# Editing a minibinder against a Gossypium australe reverse transcriptase

The target is a reverse transcriptase from Gossypium australe, possibly a single domain of it.

Target sequence: MESIQRICGFANGIDVDATGSRGSHIDVVVEENDGAETWRFTGFYGEPVEQNRKVSWELLRALHNGNNLPWLVAGDFNEILFSFEKQGGRIREERQMDAFRKILDDCELADLGFSGQWCTWERGRLVSNNIRERLDRGVANTSWWELFPNFEVCHLQHSFSDHCPLVVNTNRNGDRSNNEQQ

Starting binder: QKKRNFLFIFTFGDLPAVVFFKPNITDEQLKKLKEWLESKTDIDGTKEGVEKYIKEIKEFLEKLN

Modelled complex:
């Protein structure tokens, strides 16, 4: 598995790598305001096969080691944190959800929540066979929360994939709203 | 009049997430972007189709300025 890491300035901010590989990630350092606001983003894709999922958690731990930046990790983790994040189908094993919660805790990452439709993945057209799960999310460390206290994570409507797009808005205008309240 | 920094992520099956940044987006621009993203159909899941879609997103983001 080749790790891909990019560093970009926060001007037009586009760094994309569509090289297909399971367990892949994109790791970027974002610099704002001439370096005054520097933070790290990791686009993360968890192993879709349950038997391989601990490889994903080991990767996340390796990414965490030595990190001192405000850090956002977002993408498809292919696992849920709690049983209420799945409706329909078979109940996911508690062991797997516990492992996911544990690796987030070990990496000092907390779930950011969301707005919009709760599920990020859906299959089945009938009530009797519909399955919905929250497989995609953003998680961040405390310093990232402190850097962007007015963040938003939005789930967009499904239109071209079983997964919905995730939108993370750092709400930088909130940092300026104190100057505009007059 | 509010400005927002913006980051979004797409998932395409087994492909890594696609990430875009749009600094200083207004509420109106964000609404247009969300509506445009939700209107997209006929996305080809091949490498070429994904690359075309990425190019379209980049062009749309540039037009929002």
């Amino acid at each position: 598995m080749e790790s891909i890491q990019r560093i970009c300035g926060f001007a037009n901010g586009i760094d994309v790598d569509a090289t297909g590989s399971r367990g892949s990630h994109i790791d970027v350092v974002v610099e704002e305001n001439d370096g005054a606001e520097t933070w790290r983003f990791t686009g993360f894709y968890g192993e879709p096969v349950e038997q391989n999922r601990k490889v994903s958690w080991e990767l996340l731990r390796a990414l965490h080691n030595g990190n001192n930046l405000p850090w956002l990790v977002a993408g498809d983790f292919n696992e849920i944190l709690f049983s209420f994040e799945k409706q329909g189908g078979r109940i996911r094993e508690e062991r797997q959800m516990d492992a996911f919660r544990k690796i987030l805790d070990d990496c000092e990452l907390a779930d950011l929540g969301f707005s919009g439709q709760w599920c990020t993945w859906e299959r089945g057209r009938l009530v009797s066979n519909n399955i919905r799960e929250r497989l995609d999310r953003g998680v961040a460390n405390t310093s990232w929360w402190e850097l962007f206290p007015n963040f938003e994570v939005c789930h967009l409507q499904h239109s071209f994939s079983d997964h919905c797009p995730l939108v993370v808005n750092t709400n930088r205008n909130g940092d300026r709203s104190n100057n505009e309240q007059q | 009049q509010k400005k927002r920094n913006f980051l979004f992520i797409f998932t395409f099956g087994d492909l890594p997430a696609v990430v875009f940044f749009k600094p200083n987006i207004t509420d109106e621009q964000l609404k247009k972007l969300k509506e445009w993203l939700e209107s997209k159909t006929d996305i080809d899941g091949t490498k070429e189709g994904v690359e075309k879609y990425i190019k379209e997103i980049k062009e749309f983001l540039e037009k929002l300025n």

Every structure and change in binding here comes from a computer's assessment of predicted interfaces, not from measurement.

## Step 1: F12->T/K58->N

Binder F12, in strand 1, rests against target F160, while K58 in helix 2 has no lasting contact. What happens when both become smaller polar residues?

Prediction: The modelled interface deteriorates, and the binder cannot be placed reliably. Losing the aromatic pairing is a plausible cause, though neither edit is tested alone.

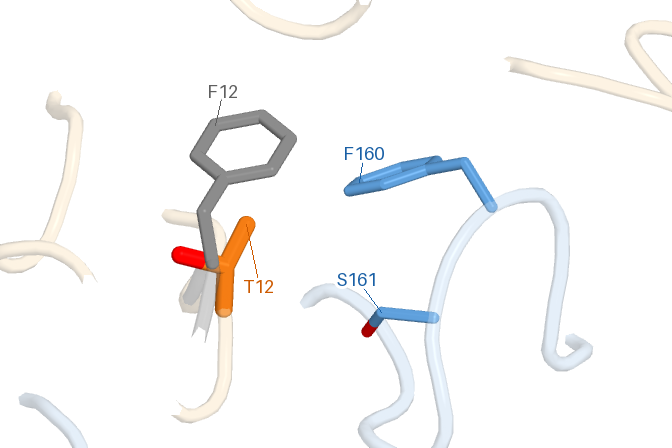
F12->T beside target F160 and S161, with the old side chain gray, the new one orange and target residues blue. Here and below, any dashes link polar atoms that lie close in one sampled model; the description keeps to bonds found in a majority of the models.

## Step 2: I9->H/E38->Q/Y53->I/E62->Q

Binder I9 touches target F41 and A74 and pairs its backbone with L166. E38, in helix 1, meets target L156 and hydrogen-bonds to the Q157 backbone. Y53 touches target F160, and E62 grazes target N12. How do these replacements fare?

Prediction: They are predicted to impair binding, and no dependable pose emerges. Polar histidine may suit the hydrophobic surroundings of I9 poorly.

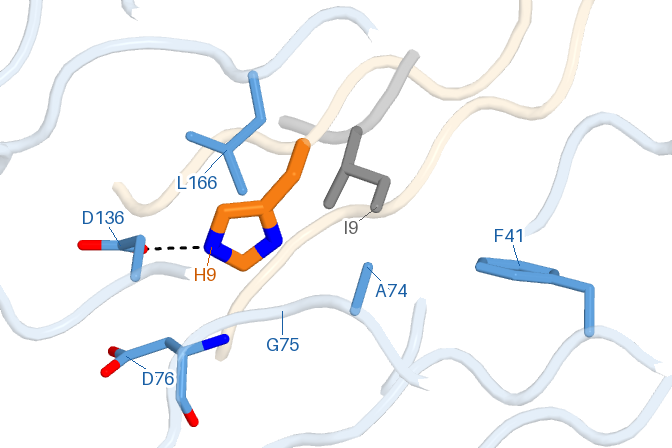
I9->H near target F41, A74 and L166.

## Step 3: K3->R/F6->Y

Binder K3 sits in a loop without a stable partner, and F6 lies against target V167. What do two conservative edits bring?

Prediction: Modelled binding is essentially unchanged, so the starting binder stays. R3 brushes target N171. In a shifted pose, Y6 reaches target F10, W39, F148 and T170, and hydrogen-bonds to E32. Binder N5 loses its own bond to that glutamate, so gains and losses may cancel.

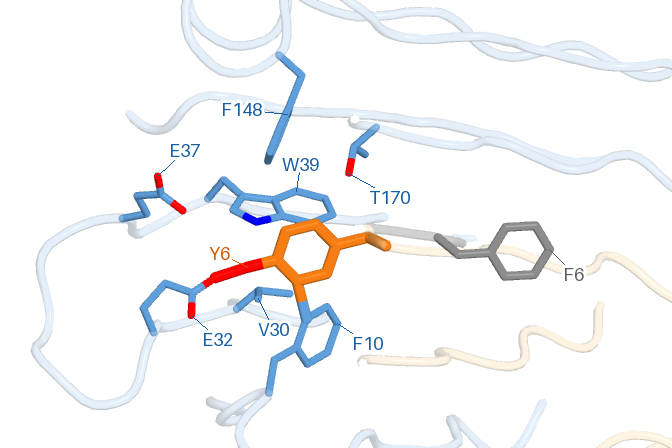
F6->Y among target F10, E32, W39, F148 and T170.

## Step 4: K2->R/F20->N/E38->W/L61->Q

Binder K2 and L61 have no regular target partners, F20 in strand 2 skims target I14, and E38 holds target L156 and Q157. Where does this combination lead?

Prediction: The modelled interface worsens, leaving the pose uncertain. Tryptophan cannot accept hydrogen bonds as glutamate does, and polar residues at 20 and 61 might weaken the binder's own core.

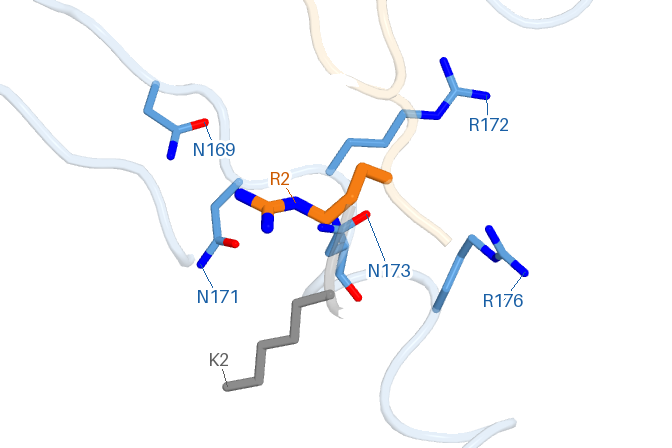
K2->R, overlaid on the earlier design's pose, near target N171, R172 and N173.

## Step 5: K3->I/I9->M/E38->M/K58->L

Binder K3 and K58 make no sustained contact, I9 meets target F41 and A74, and E38 meets target L156 and Q157. What if all four new side chains are hydrophobic?

Prediction: This is expected to impair binding, and the model finds no convincing placement. Methionine may lack the strand-favoring branch of I9 or the polar tip of E38.

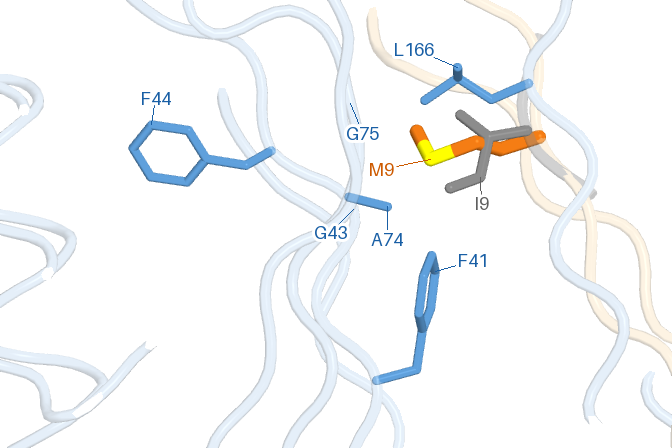
I9->M near target F41, A74 and L166.

## Step 6: N5->D/F21->M/E38->L

Binder N5 hydrogen-bonds to target E32, F21 touches target F10 and V30, and E38 lies along target L156 and Q157. What follows from changing them together?

Prediction: The interface deteriorates in the model, with no trustworthy pose. Aspartate would put a negative charge beside target E32, although the other edits could matter as much.

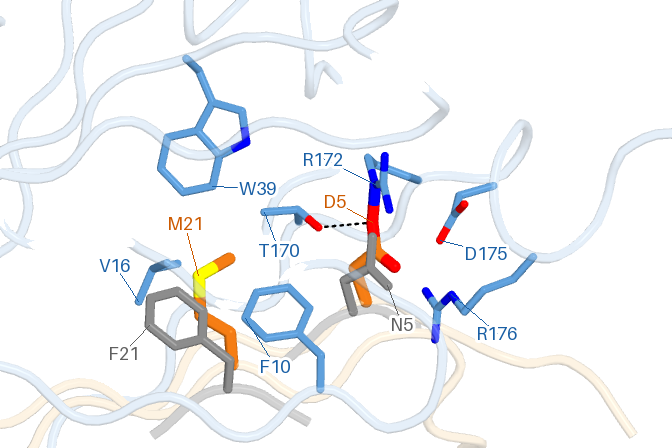
F21->M and N5->D, with target F10, V16, W39 and T170.

## Step 7: K2->H/F6->Y/F8->W/K34->I

Binder F6 and F8 both lean on target V167, K34 touches target L156, and K2 has no fixed partner. How does the strand take larger rings alongside the lysine edits?

Prediction: The set is predicted to impair binding, and the binder's position becomes unclear. Y6 was tolerated in step 3, so suspicion falls more on the others, perhaps the bulky W8.

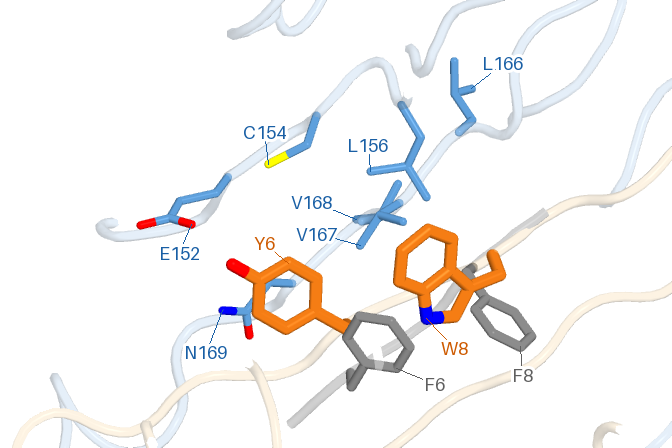
F8->W and F6->Y, superimposed on the earlier design's pose, near target C154, L156 and V167.

## Step 8: K2->T/K34->T/E38->F/I54->W

Binder K34 and E38 share target L156, while K2 and I54 do not consistently reach the target. What does reshaping the helices do?

Prediction: The modelled interface suffers, again without a credible pose. Every E38 replacement so far accompanies a setback, suggesting that glutamate matters, but none comes alone.

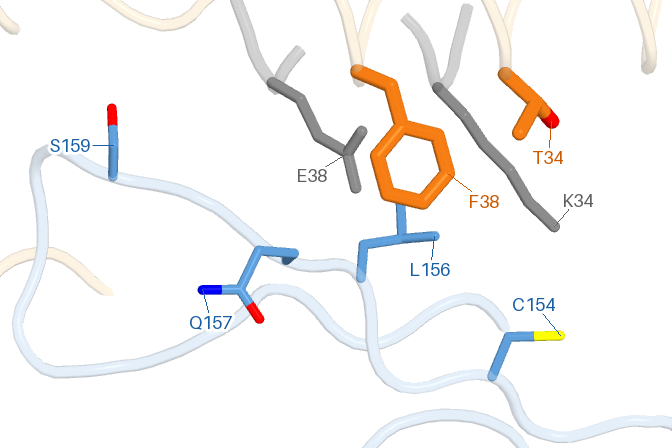
E38->F and K34->T beside target L156 and Q157.

## Step 9: R4->N/P23->V

Binder R4, early in strand 1, touches target N171. P23, at the end of strand 2, touches target F10 and A11. What comes of replacing them?

Prediction: The modelled interface improves greatly, making this the best design so far, and both edits carry forward. N4 adds a hydrogen bond to target N171, while V23 has no lasting contact. The pose shifts: binder F20 meets target I26 and F41, and binder K22 forms a salt bridge with target E32. Removing proline may let strand 2 settle differently, but the credit cannot be divided.

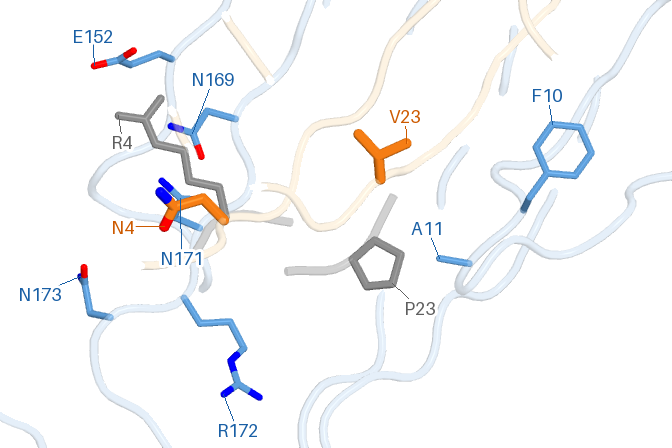
R4->N and P23->V, with target F10, A11 and N171.

## Step 10: F8->Y/F10->G/L15->F/F21->W

Binder F8 and F10 cover target V167 and P165. Binder L15 grazes target Y45, and F21 now pairs its backbone with target I7. What happens with three larger side chains and a glycine?

Prediction: Modelled binding is severely impaired. In the altered pose, Y8 moves to target A74, G75 and L166 and bonds to the D76 backbone. G10 hardly reaches target P165, and F15 and W21 find no stable partners. Glycine may both remove packing and loosen the strand.

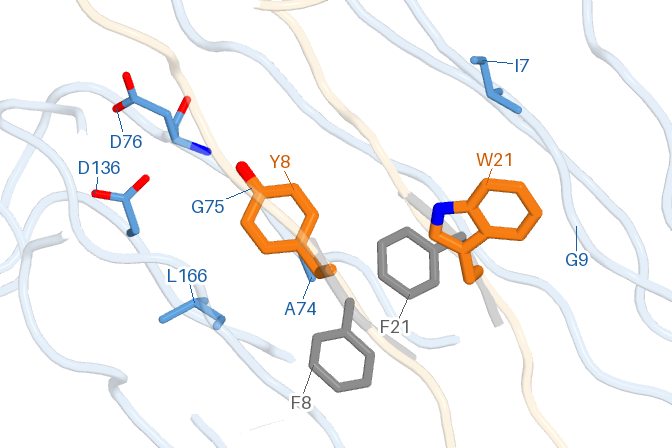
F8->Y and F21->W, with target I7, A74, D76 and L166.

## Step 11: L7->I/T11->V/V18->I/F20->I

Binder L7 touches target F41, and T11 hydrogen-bonds to target D136 and H163. V18 lies against target G43 and F44, and F20 against target I26, V28 and F41. How do isoleucine and valine fare here?

Prediction: They are predicted to improve binding, and all four join the best design so far. The pose adjusts, with binder I7 touching target W39 as well as F41. V11 gives up threonine's side-chain bonds but nestles against target Y45, D76 and H163. I18 pairs its backbone with target I4 and R6, and I20 with target R6 and C8. These beta-branched residues favor strands, which may support the pairing.

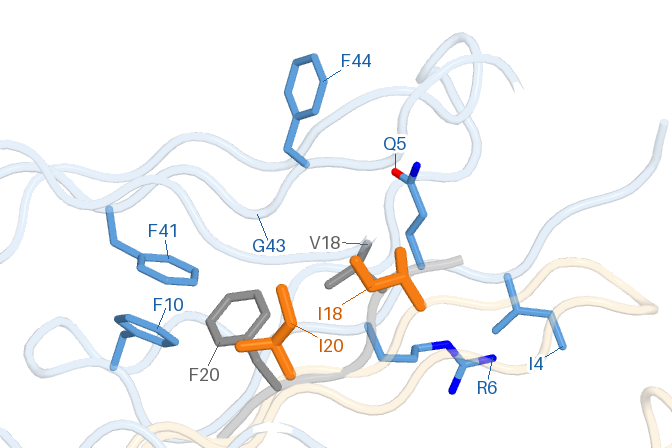
F20->I and V18->I near target I4, Q5, R6 and F41.

## Step 12: F10->I/I43->V/G45->E

Binder F10 touches target P165, I43 in a loop touches target F160, and nearby G45 has no steady partner. What is the effect of trimming the first two and charging the third?

Prediction: The modelled interface improves, so all three enter the best design so far. I10 and V43 keep the same partners, and E45 gains none. Binder E38 regains target L156 and Q157, perhaps because helix 1 seats better. The edited residues' own contacts do not explain the gain.

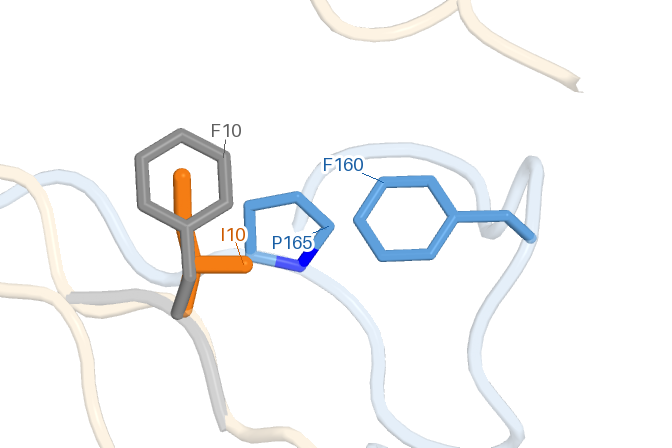
F10->I beside target P165 and F160.

## Step 13: I18->R/K22->I/I54->R

Binder I18 now only skims target I4, F44 and G75. K22 forms a salt bridge with target E32, and I54 has no regular contact. What does moving the positive charge around do?

Prediction: It is expected to impair binding sharply. The binder shifts, R18 bonds to the target G23 backbone, I22 touches target V16 and F41, and R54 forms salt bridges with target D15 and D17. These apparently fail to make up for the lost bridge and displaced strand 2.

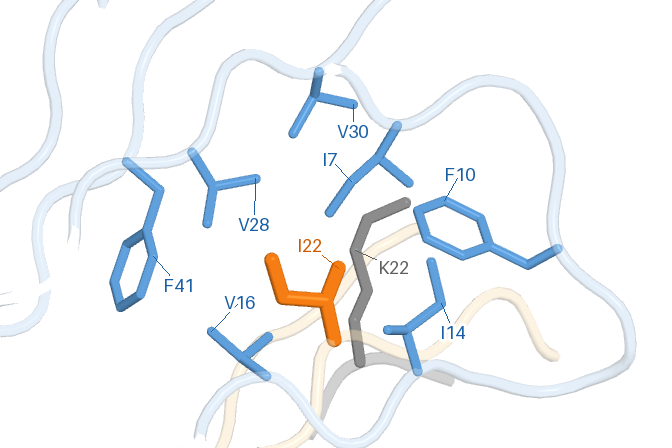
K22->I near target I14, V16 and F41.

## Step 14: V11->T/A17->P/F21->D/V43->I

Binder V11 touches target D76 and H163, F21 touches target C8, and V43 touches target F160. A17 has no persistent contact. What happens when two original residues return while strand 2 changes?

Prediction: The modelled interface deteriorates badly. T11 bonds to target D136 again, I43 keeps F160, P17 meets target Y45, and D21 meets target C8 and F10. As the pose moves, binder I20 loses target F41. Proline, lacking a backbone NH, and charged aspartate may both disturb strand 2.

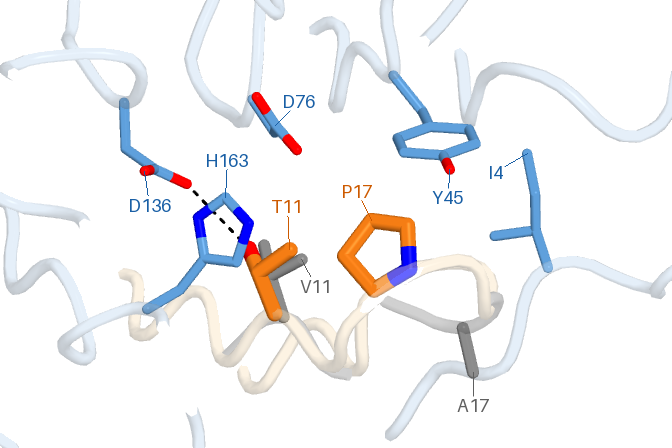
V11->T and A17->P near target Y45, D76, D136 and H163.

## Step 15: I7->F/V43->T/K47->R

Binder I7 sits against target W39 and F41, V43 meets target F160, and K47 in helix 2 has no firm partner. How do a ring, a hydroxyl and an arginine fare?

Prediction: Computed binding is heavily impaired, and the pose shifts. F7 keeps target W39 but trades F41 for T170. Neither T43 nor R47 holds a contact, and binder E38 slips off target L156 and Q157. The ring may be too bulky, and threonine too polar for target F160.

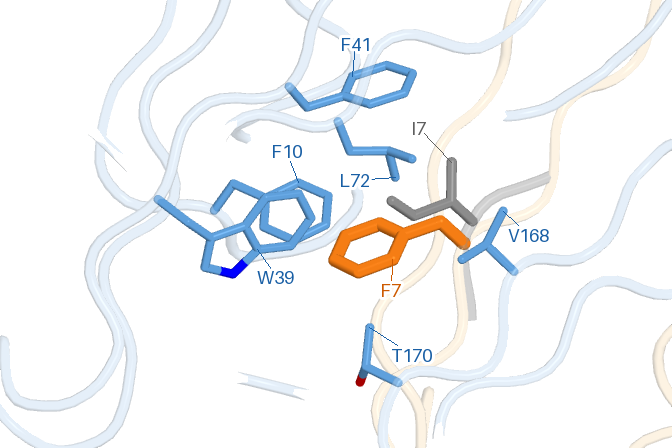
I7->F among target W39, F41, V168 and T170.

## Step 16: I9->A/F21->I/E38->D/L61->F

Binder I9 touches target A74 and L166, F21 meets target C8, and E38 holds target L156 and Q157. L61 has no settled contact. What if the first three shrink and the last grows?

Prediction: The modelled interface deteriorates steeply. A9 retains only its backbone pairing, and D38 scarcely reaches target Q157 and S159. In the shifted pose, I21 meets target V16, F61 meets target I14, and binder K22 loses its salt bridge. The side chains at 9 and 38 are probably too short.

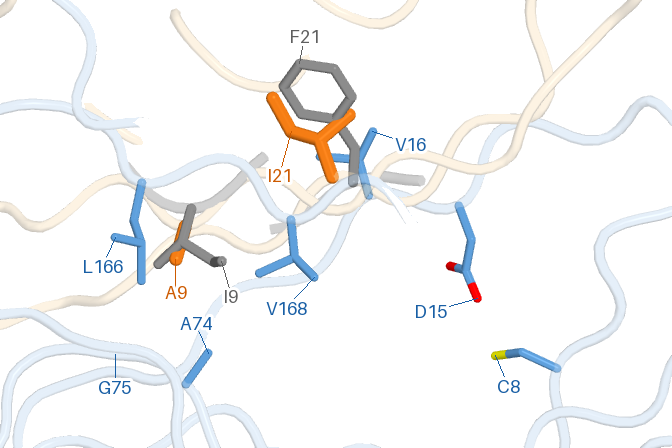
I9->A and F21->I, with target C8, V16, A74 and L166.

## What this target wants from a binder

The best design overall comes from step 12. It has a confidently modelled interface and is predicted to bind far better than the start.

Final binder: QKKNNFIFIIVFGDLPAIVIFKVNITDEQLKKLKEWLESKTDVDETKEGVEKYIKEIKEFLEKLN

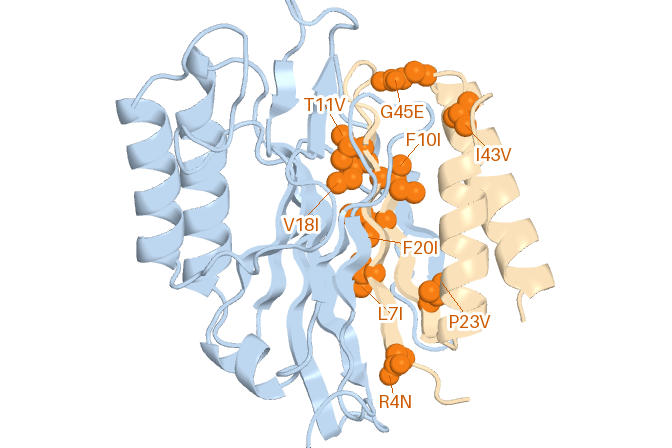
The final complex, with the target pale blue, the binder pale orange and side chains that differ from the start as orange spheres.

Since edits always come in groups, preferences at single positions are inferences. The predictions favor a binder strand whose backbone pairs with target L166, V168 and T170 through positions 9, 7 and 5. Along it they favor branched hydrophobic residues: I7 against target W39 and F41, I9 against A74 and L166, I10 against P165, and V11 against D76 and H163. Binder F6 and F8 cover target V167.

Target F160 is best served in the models by hydrophobic or aromatic neighbors, here binder F12, V43 and Y53. Strand 2 contributes I20 against target F41 and F21 against target C8. The favored polar contacts are binder N4 with target N171, N5 and K22 with target E32, D14 with target R123, and E38 with the target Q157 backbone.

The predictions argue against glycine or proline within the strands, larger rings at 7 and 8, polar residues facing target F160, and replacing binder I9, F21, K22 or E38. New contacts alone are no guide, since several designs gain them while shifting into a pose predicted to bind much worse.